# Reading a minibinder interface on GYA62_07950, swap by swap

The target is GYA62_07950, a UPF0102 protein from Bacteroidota; the sequence used here may be a single domain of it.

Target: MNNSSHLDLGKRGEQIAVSYLVEKEYEIVETRWKHKHKEIDIIAKKNRTLVVVEVKTRSDNKYTQPEDAVDIKKQRFLTEAIEAFIQNYVDFDEIRFDIIAILLKQNEYTIYHIENAFEPV

Starting minibinder, 94 residues: MRRRRRRKRRFDFAGFRFSEDKIEEVVEFLSEIAREDIEEAIVLLEIFADFMNEEDLEELRAEAKDKMPPDVLEEMLDELEELLEELEEEEEEQ

Computed backbone of the complex, before any changes:
Amino acid sequence: MNNSSHLDLGKRGEQIAVSYLVEKEYEIVETRWKHKHKEIDIIAKKNRTLVVVEVKTRSDNKYTQPEDAVDIKKQRFLTEAIEAFIQNYVDFDEIRFDIIAILLKQNEYTIYHIENAFEPV
Amino acid sequence: MRRRRRRKRRFDFAGFRFSEDKIEEVVEFLSEIAREDIEEAIVLLEIFADFMNEEDLEELRAEAKDKMPPDVLEEMLDELEELLEELEEEEEEQ
Repeated sequence: MNNSSHLDLGKRGEQIAVSYLVEKEYEIVETRWKHKHKEIDIIAKKNRTLVVVEVKTRSDNKYTQPEDAVDIKKQRFLTEAIEAFIQNYVDFDEIRFDIIAILLKQNEYTIYHIENAFEPV
Repeated sequence: MRRRRRRKRRFDFAGFRFSEDKIEEVVEFLSEIAREDIEEAIVLLEIFADFMNEEDLEELRAEAKDKMPPDVLEEMLDELEELLEELEEEEEEQ
């Protein structure tokens, strides 16, 4: 039986992102951290900076996956989730928001990591 | 003179937007990728656009017009215009 044919694209992308971050010497604090109906893909730490990472994964083959419908039902409220997390995790000086985009090709991955992608207005 | 922050609340989450210097970085990524695979660049644009509001996308469009080679720019602008139209329609329905 081919187990990879049932792996959620988003979950596979998150596994790749975790491995990438560990290789870059980030400490993984949590993955898929849930508070009520809110979810953060990865919470990592590097030095004194808490790094909130949102992972987006796409395949570049011609057949589109219906992943968006599942993600919409989860209703991610990134701001509310991190505020809940830091009520009980205070070992940091700064918070940074990163994006990791992963494109899955046949047997390869391309990873794009945008550090500090958001700033206050 | 800026005061040093305390208590790990550096920013207003309700007031976040995509960083301007990262928009330039995104355009450079997309330009390099589009030379080899325009469809991959379009998918990446869609991914990054999920994190952008209308103002961010307009800045991305301006930067793309300034930096992208002409042979990839037309398709990237077509995608950007569609994304902007979708945002405007969503706001009007609210």

The site centres on target strands bearing the hydrophobic Ile99, Ala101, Leu103, Tyr112, Ile114 and Phe118, along with the charged Glu54, Lys56, Arg58 and Lys105. A helix and the chain's final stretch, ending at Val121, complete it.

Every structure and outcome here is computed, with no affinity measured. All swaps are in the binder, and each mutant is built on and compared with the running best, initially the starting design.

## Mutant 1

Swapping phenylalanine 11 to threonine, phenylalanine 13 to asparagine and phenylalanine 51 to aspartate is likely a setback for predicted binding. No reliable placement emerges. Binder Phe11 had rested on the target's Ile95, Phe97 and Pro120, and Phe51 on its Glu54, Lys56, Ile99 and Phe118. Small polar groups probably cannot replace those rings, and aspartate could repel target Glu54.

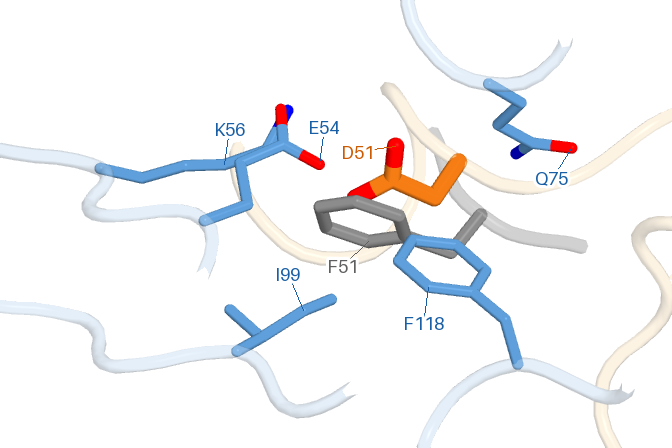
Phenylalanine 51 to aspartate near target Glu54, Lys56, Ile99 and Phe118, with the old side chain gray, the new one orange and target residues blue. Only one of the repeated predictions is pictured each time, with dashes for its possible hydrogen bonds; some don't hold up in repeat predictions, and the text doesn't count them.

## Mutant 2

With arginine 10 to aspartate, aspartate 12 to serine and glutamate 40 to phenylalanine, affinity is estimated to be lower than that of the running best. The pose is uncertain. Of these binder residues, only Glu40 had steady contacts, including a salt bridge to target Lys105 and a hydrogen bond to target Tyr112. Phenylalanine can make neither, a plausible cost.

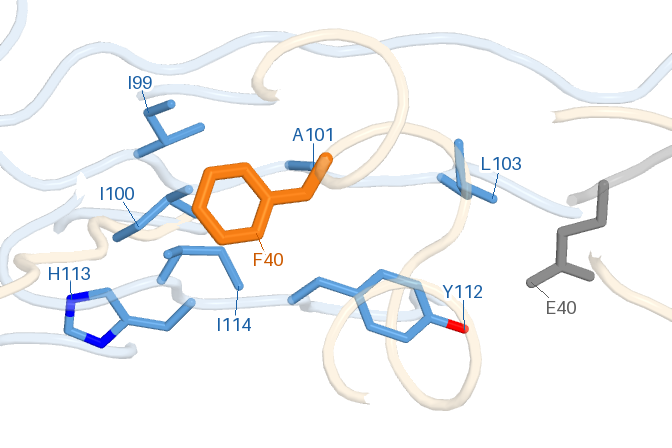
Glutamate 40 to phenylalanine, laid onto the earlier pose near target Ala101, Leu103 and Tyr112.

## Mutant 3

Introducing serine 19 to tyrosine and lysine 22 to arginine is predicted to raise binding. Binder Ser19 touched only target Glu119. In a shifted pose, tyrosine lies against the target's Asn116, Phe118 and Glu119, hydrogen-bonds to Glu119 and pairs backbones with Ala117. Binder Arg22 keeps lysine's packing but loses its hydrogen bond to target Glu115's backbone, so tyrosine looks the likelier contributor. Both swaps enter the running best.

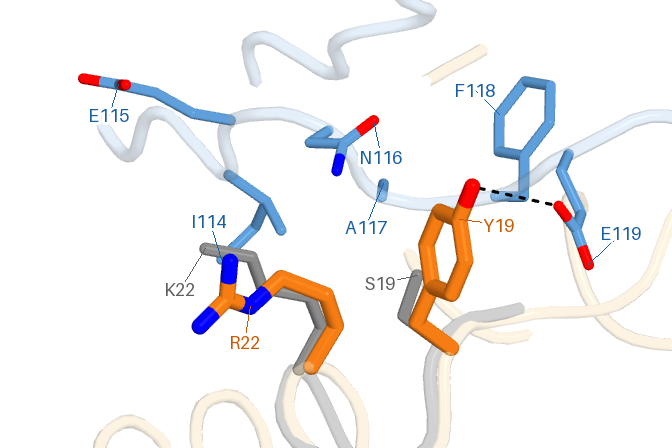
Serine 19 to tyrosine and lysine 22 to arginine beside target Ile114 through Glu119.

## Mutant 4

Given phenylalanine 11 to leucine and leucine 44 to isoleucine, the model expects diminished binding. The binder shifts, and its position 11 leaves the target's Thr79 and Pro120. Binder Ile44 keeps target Tyr112 but misses Leu103. Isoleucine branches closer to the backbone than leucine, so equal size need not mean equal reach.

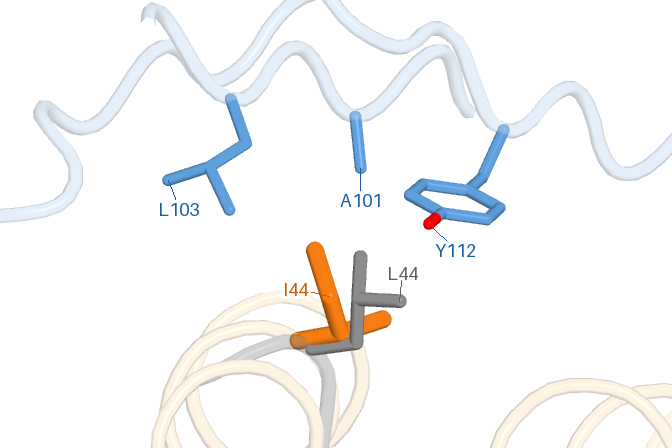
Leucine 44 to isoleucine near target Ala101, Leu103 and Tyr112.

## Mutant 5

Changing tyrosine 19 to isoleucine, glutamate 25 to phenylalanine and phenylalanine 51 to valine seems to hurt predicted binding. Binder Ile19 keeps the backbone pairing but cannot hydrogen-bond to target Glu119, while Phe25 meets target Ile114 as glutamate did. The pose shifts, and binder Val51 retains only target Ile99, apparently too short to span the patch the ring covered.

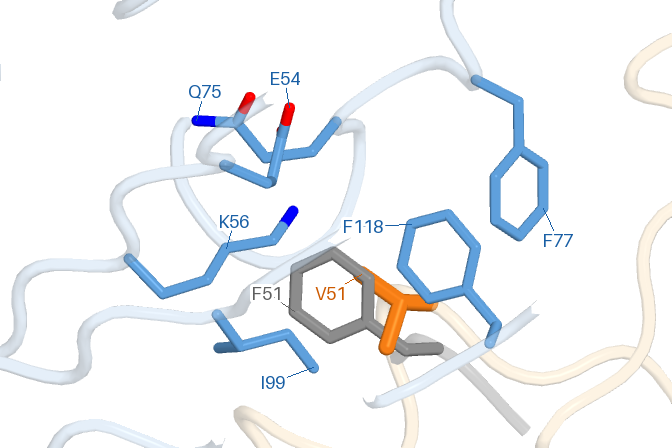
Phenylalanine 51 to valine near target Glu54, Lys56, Ile99 and Phe118.

## Mutant 6

Swapping phenylalanine 13 to tyrosine and aspartate 50 to arginine is likely a large setback for predicted binding. Binder Asp50 had a salt bridge with target Lys56. Arginine reverses the charge and settles against target Asp71 instead. As the pose shifts, binder position 13 leaves the target's Ile72 and Arg76, and binder Glu25 and Phe29 lose target Ile114.

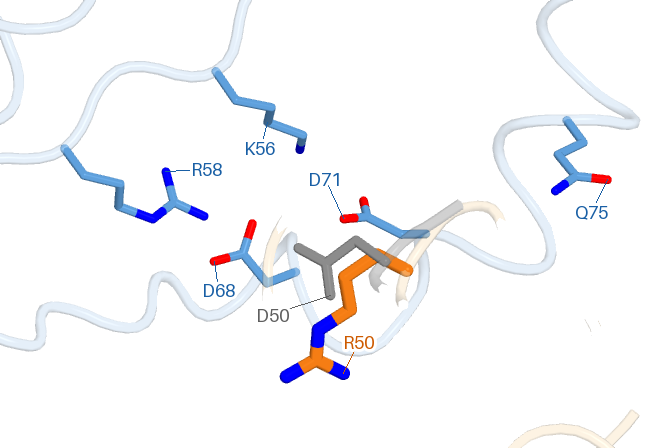
Aspartate 50 to arginine near target Lys56, Arg58 and Asp71.

## Mutant 7

With methionine 1 to arginine, arginine 2 to serine and glycine 15 to threonine, estimated affinity falls below that of the running best. The first two positions have no lasting contacts before or after. Binder Gly15 had paired backbones with target Val121, whereas threonine, in a different pose, only grazes target Glu115. This loop may need glycine's freedom to bend.

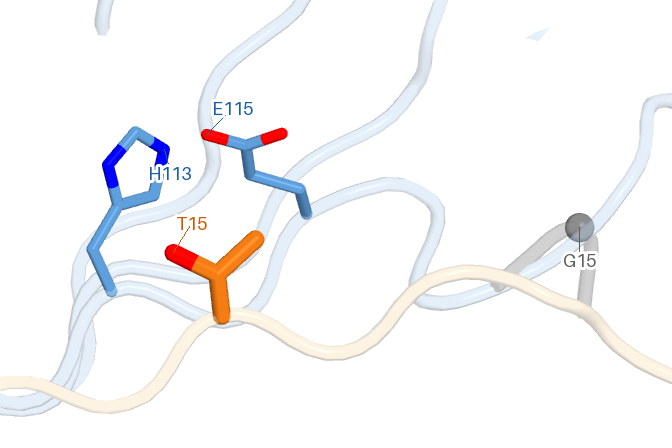
Glycine 15 to threonine near target His113 and Glu115, with the old binder laid onto the new pose.

## Mutant 8

Introducing arginine 9 to valine and arginine 22 to tyrosine is predicted to lower binding sharply. The binder docks differently. Its Arg9 had little contact to lose, but its Arg22 lay along the target's Ile114, Asn116 and Ala117, which tyrosine hardly reaches. A flexible side chain may follow this surface better than a rigid ring.

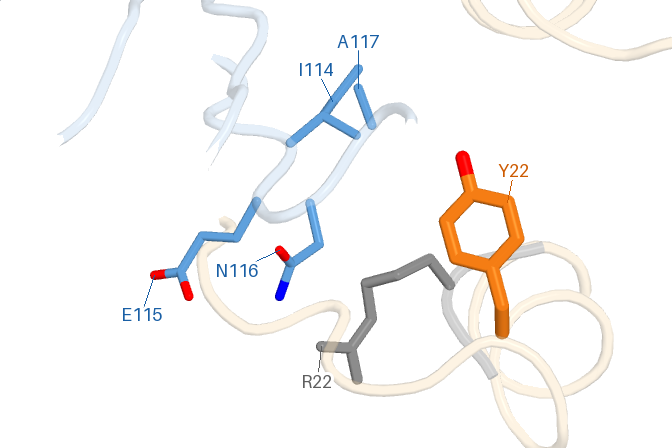
Arginine 22 to tyrosine beside target Ile114 through Ala117.

## Mutant 9

Given arginine 9 to glutamine, phenylalanine 16 to isoleucine and phenylalanine 18 to leucine, the model expects greatly diminished binding. Binder Phe16 had covered the target's Phe97 and Phe118 through Pro120, and Phe18 its Ile99, Ala117 and Phe118. Both replacements merely brush the surface, and the shifted binder loses its backbone bond to target Val121. Hydrophobicity alone seems insufficient; the broad rings may hold this strand in place.

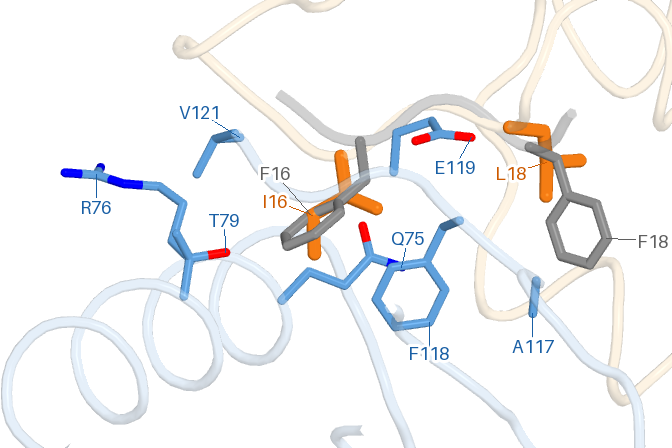
Phenylalanine 16 to isoleucine and phenylalanine 18 to leucine near target Ala117, Phe118, Glu119 and Val121.

## Mutant 10

Changing arginine 17 to lysine and arginine 22 to proline seems to hurt predicted binding badly. The model cannot place the binder with confidence. Binder Arg17 had paired backbones with target Glu119, which lysine could also do. Proline is the stronger suspect, since it lacks arginine's reach toward target Ile114 and may disturb the binder's first helix.

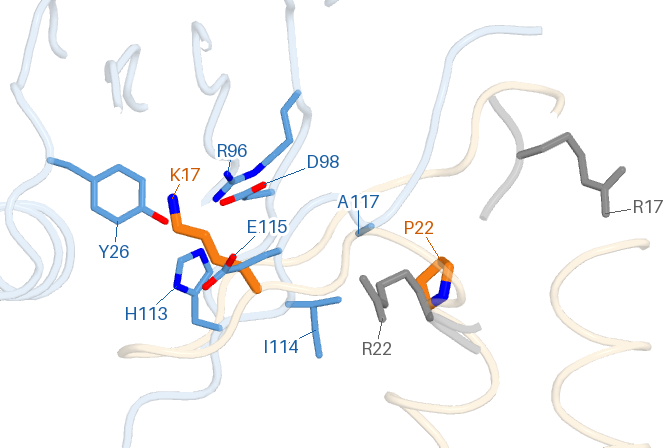
Arginine 17 to lysine and arginine 22 to proline, laid onto the earlier pose near target Ile114, Glu115 and Ala117.

## Mutant 11

Swapping phenylalanine 13 to tyrosine, glutamate 25 to glutamine and glutamate 86 to glutamine is likely an improvement in predicted binding. The contacts do not explain why. In a shifted pose, binder Tyr13 only skims the target's Thr79 and Phe118, Gln25 stays on target Ile114, and Gln86 remains out of contact. All three swaps are kept. Tyrosine's acceptability here points toward Arg50 as the trouble in mutant 6.

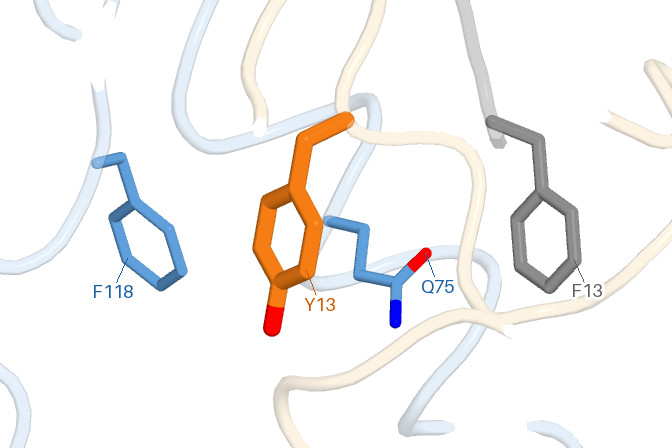
Phenylalanine 13 to tyrosine near target Gln75 and Phe118, with the old binder laid onto the new pose.

## Mutant 12

With arginine 22 to proline, phenylalanine 29 to isoleucine and aspartate 50 to arginine, affinity is estimated to be far lower than that of the running best. Binder positions 22 and 29 both lose target Ile114, and proline also gives up a hydrogen bond to target Glu115's backbone. Binder Arg50 forfeits salt bridges to the target's Lys56 and Arg58, which probably repel it. The shift also pulls binder Phe16 off target Phe97 and Phe118.

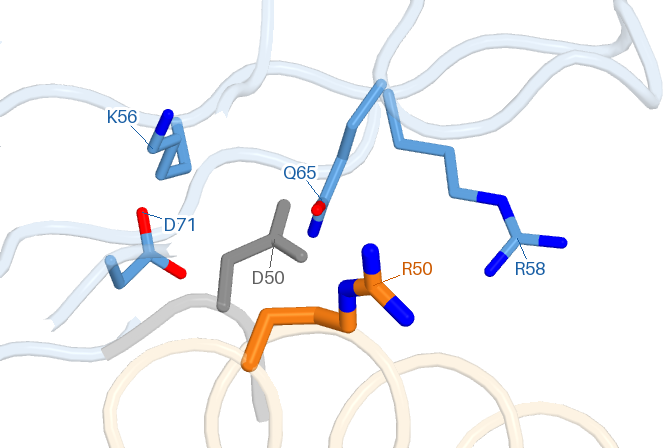
Aspartate 50 to arginine near target Lys56, Arg58, Gln65 and Asp71.

## Mutant 13

Introducing aspartate 12 to arginine and phenylalanine 29 to isoleucine is predicted to raise binding. Neither site shows why: binder Arg12 approaches the like-charged target Arg76, and Ile29 keeps target Tyr112 but loses Ile114. The benefit may be indirect, as binder Phe16 regains the target's Glu119 and Pro120, and Tyr19 gains packing on its Ala117. Both swaps carry forward, suggesting that Ile29 was not the main problem in mutant 12.

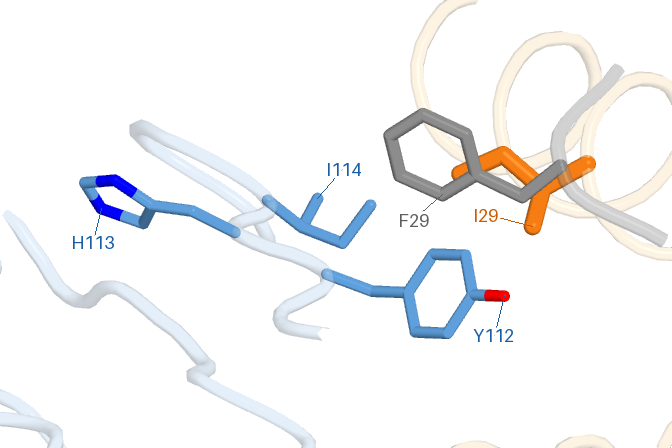
Phenylalanine 29 to isoleucine beside target Tyr112, His113 and Ile114.

## Mutant 14

Given glutamate 40 to methionine, glutamate 91 to leucine and glutamine 94 to aspartate, the model expects much weaker binding. The two tail positions lose only glancing contacts. Binder Met40 still touches target Leu103 and adds Thr110, but cannot form the salt bridge to target Lys105. Extra packing apparently does not repay that loss.

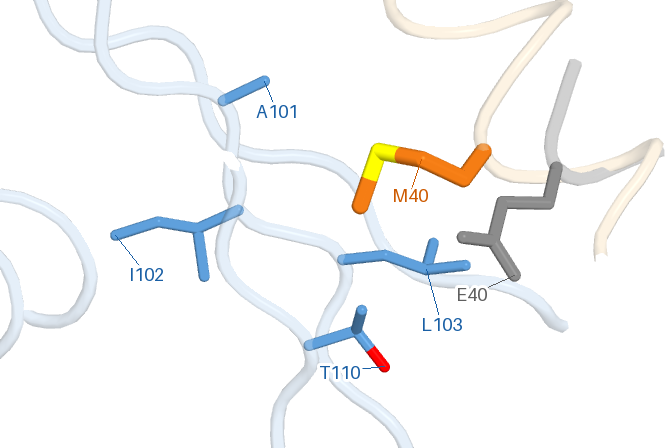
Glutamate 40 to methionine near target Leu103 and Thr110, with the old binder laid onto the new pose.

## Mutant 15

Changing methionine 1 to leucine, phenylalanine 16 to leucine and isoleucine 47 to tyrosine seems to hurt predicted binding severely. No dependable pose results. Binder Phe16 had reached from the target's helix, at Gln75 and Thr79, across to its Phe118 and Pro120, probably too far for leucine. Binder Ile47 sat against the target's Lys56, Arg58 and Ala101, where tyrosine may be too bulky.

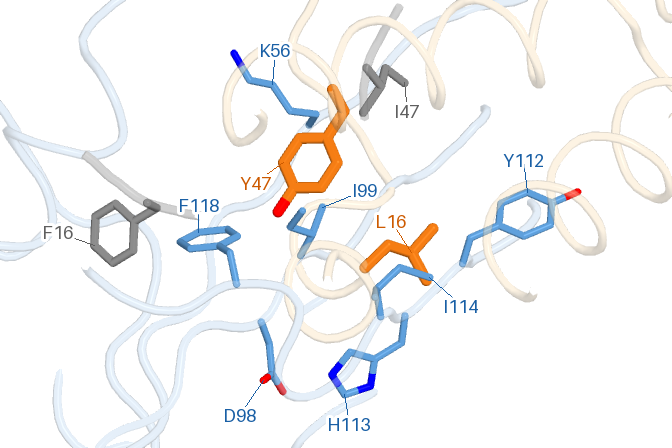
Phenylalanine 16 to leucine and isoleucine 47 to tyrosine, laid onto the earlier pose near target Lys56, Ile99 and Phe118.

## Mutant 16

Swapping methionine 1 to glutamine, phenylalanine 18 to aspartate and tyrosine 19 to arginine is likely a major setback for predicted binding. Binder positions 18 and 19 lose all steady contact, including the bonds to the target's Ala117 and Glu119. Aspartate is a poor chemical match for target Ile99 and Phe118. The binder shifts, and new contacts from its Phe11 and Arg12 apparently fail to compensate.

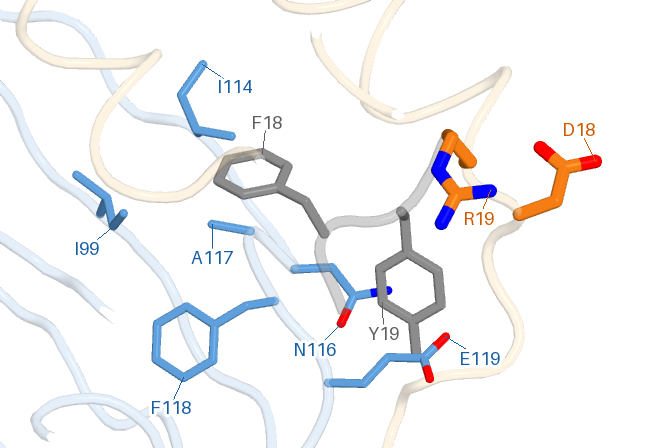
Phenylalanine 18 to aspartate and tyrosine 19 to arginine near target Ile99 and Asn116 through Glu119.

## Mutant 17

With phenylalanine 51 to tyrosine, aspartate 56 to asparagine and glutamate 92 to alanine, affinity is estimated to be higher than that of the running best. Binder Tyr51 preserves the ring's packing and gains a hydrogen bond to target Glu54, though a backbone-mediated bond to target Gln75 disappears. The other two positions make no steady contact, so the added hydroxyl is the likeliest explanation. All three swaps join the running best.

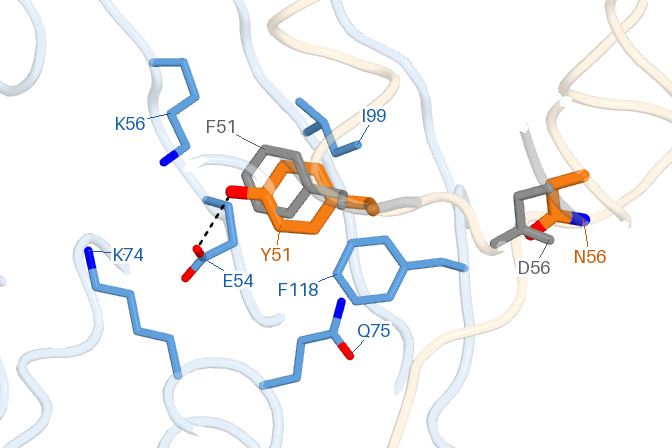
Phenylalanine 51 to tyrosine and aspartate 56 to asparagine, with target Glu54, Lys56, Ile99 and Phe118.

## Mutant 18

Introducing valine 26 to serine, glutamate 39 to aspartate and glutamate 40 to aspartate is predicted to lower binding greatly. The placement becomes unreliable. Binder Asp40 keeps the charge but may be too short to reach target Lys105. Alternatively, since binder positions 26 and 39 had little or no target contact, those swaps may weaken the binder's own helices.

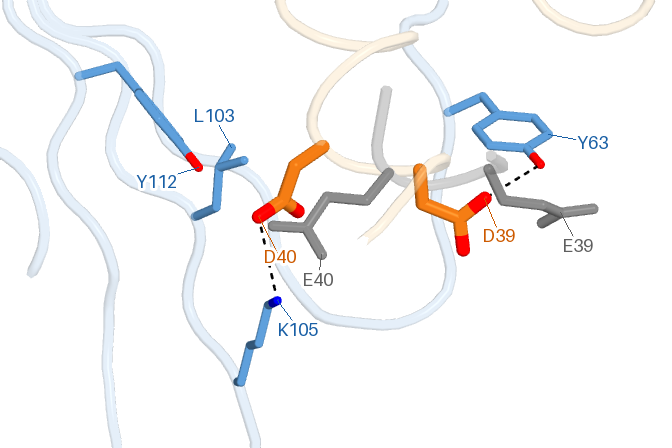
Glutamate 39 and glutamate 40 to aspartate near target Leu103, Lys105 and Tyr112.

## What this target wants

The overall best is mutant 17, which includes the swaps from mutants 3, 11 and 13. Its modelled interface is confident, and its predicted binding is far better than the starting design's.

Final design: MRRRRRRKRRFRYAGFRFYEDRIEQVVEILSEIAREDIEEAIVLLEIFADYMNEENLEELRAEAKDKMPPDVLEEMLDELEELLEQLEEEEAEQ

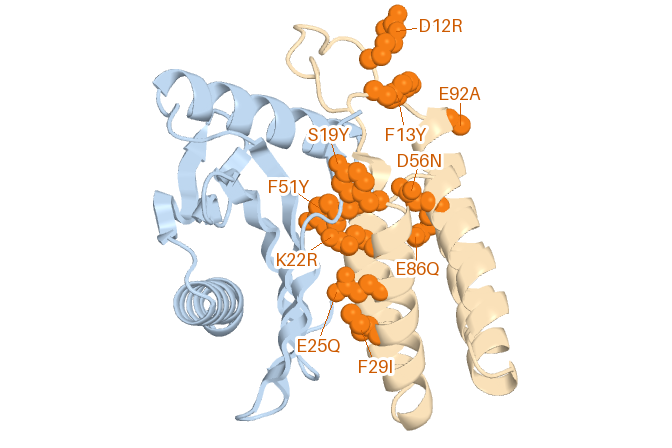
The final complex, with the target pale blue, the binder pale orange and side chains that differ from the start as orange spheres.

No swap was tried alone, so individual preferences remain inferences. The predictions favor a binder segment that pairs backbones with the target's Ala117, Glu119 and Val121, through binder Tyr19, Arg17 and Gly15. They favor glycine at binder position 15, phenylalanines at 16 and 18 against the target's Phe118 and Ile99, tyrosine at 19, and a long, flexible arginine at 22 beside target Ile114.

Along the binder's helices, they favor hydrophobic Ile29, Ile33, Leu44, Ile47 and Phe48 over the target's strands. Binder Glu40 and Asp50 supply negative charge opposite the target's Lys105 and Lys56, while Tyr51 combines a broad ring with a hydroxyl for target Glu54.

The predictions argue against replacing the rings at binder positions 16, 18, 19 and 51 with nonaromatic side chains, putting proline or tyrosine at 22, neutralizing or shortening Glu40, and placing a positive charge at 50.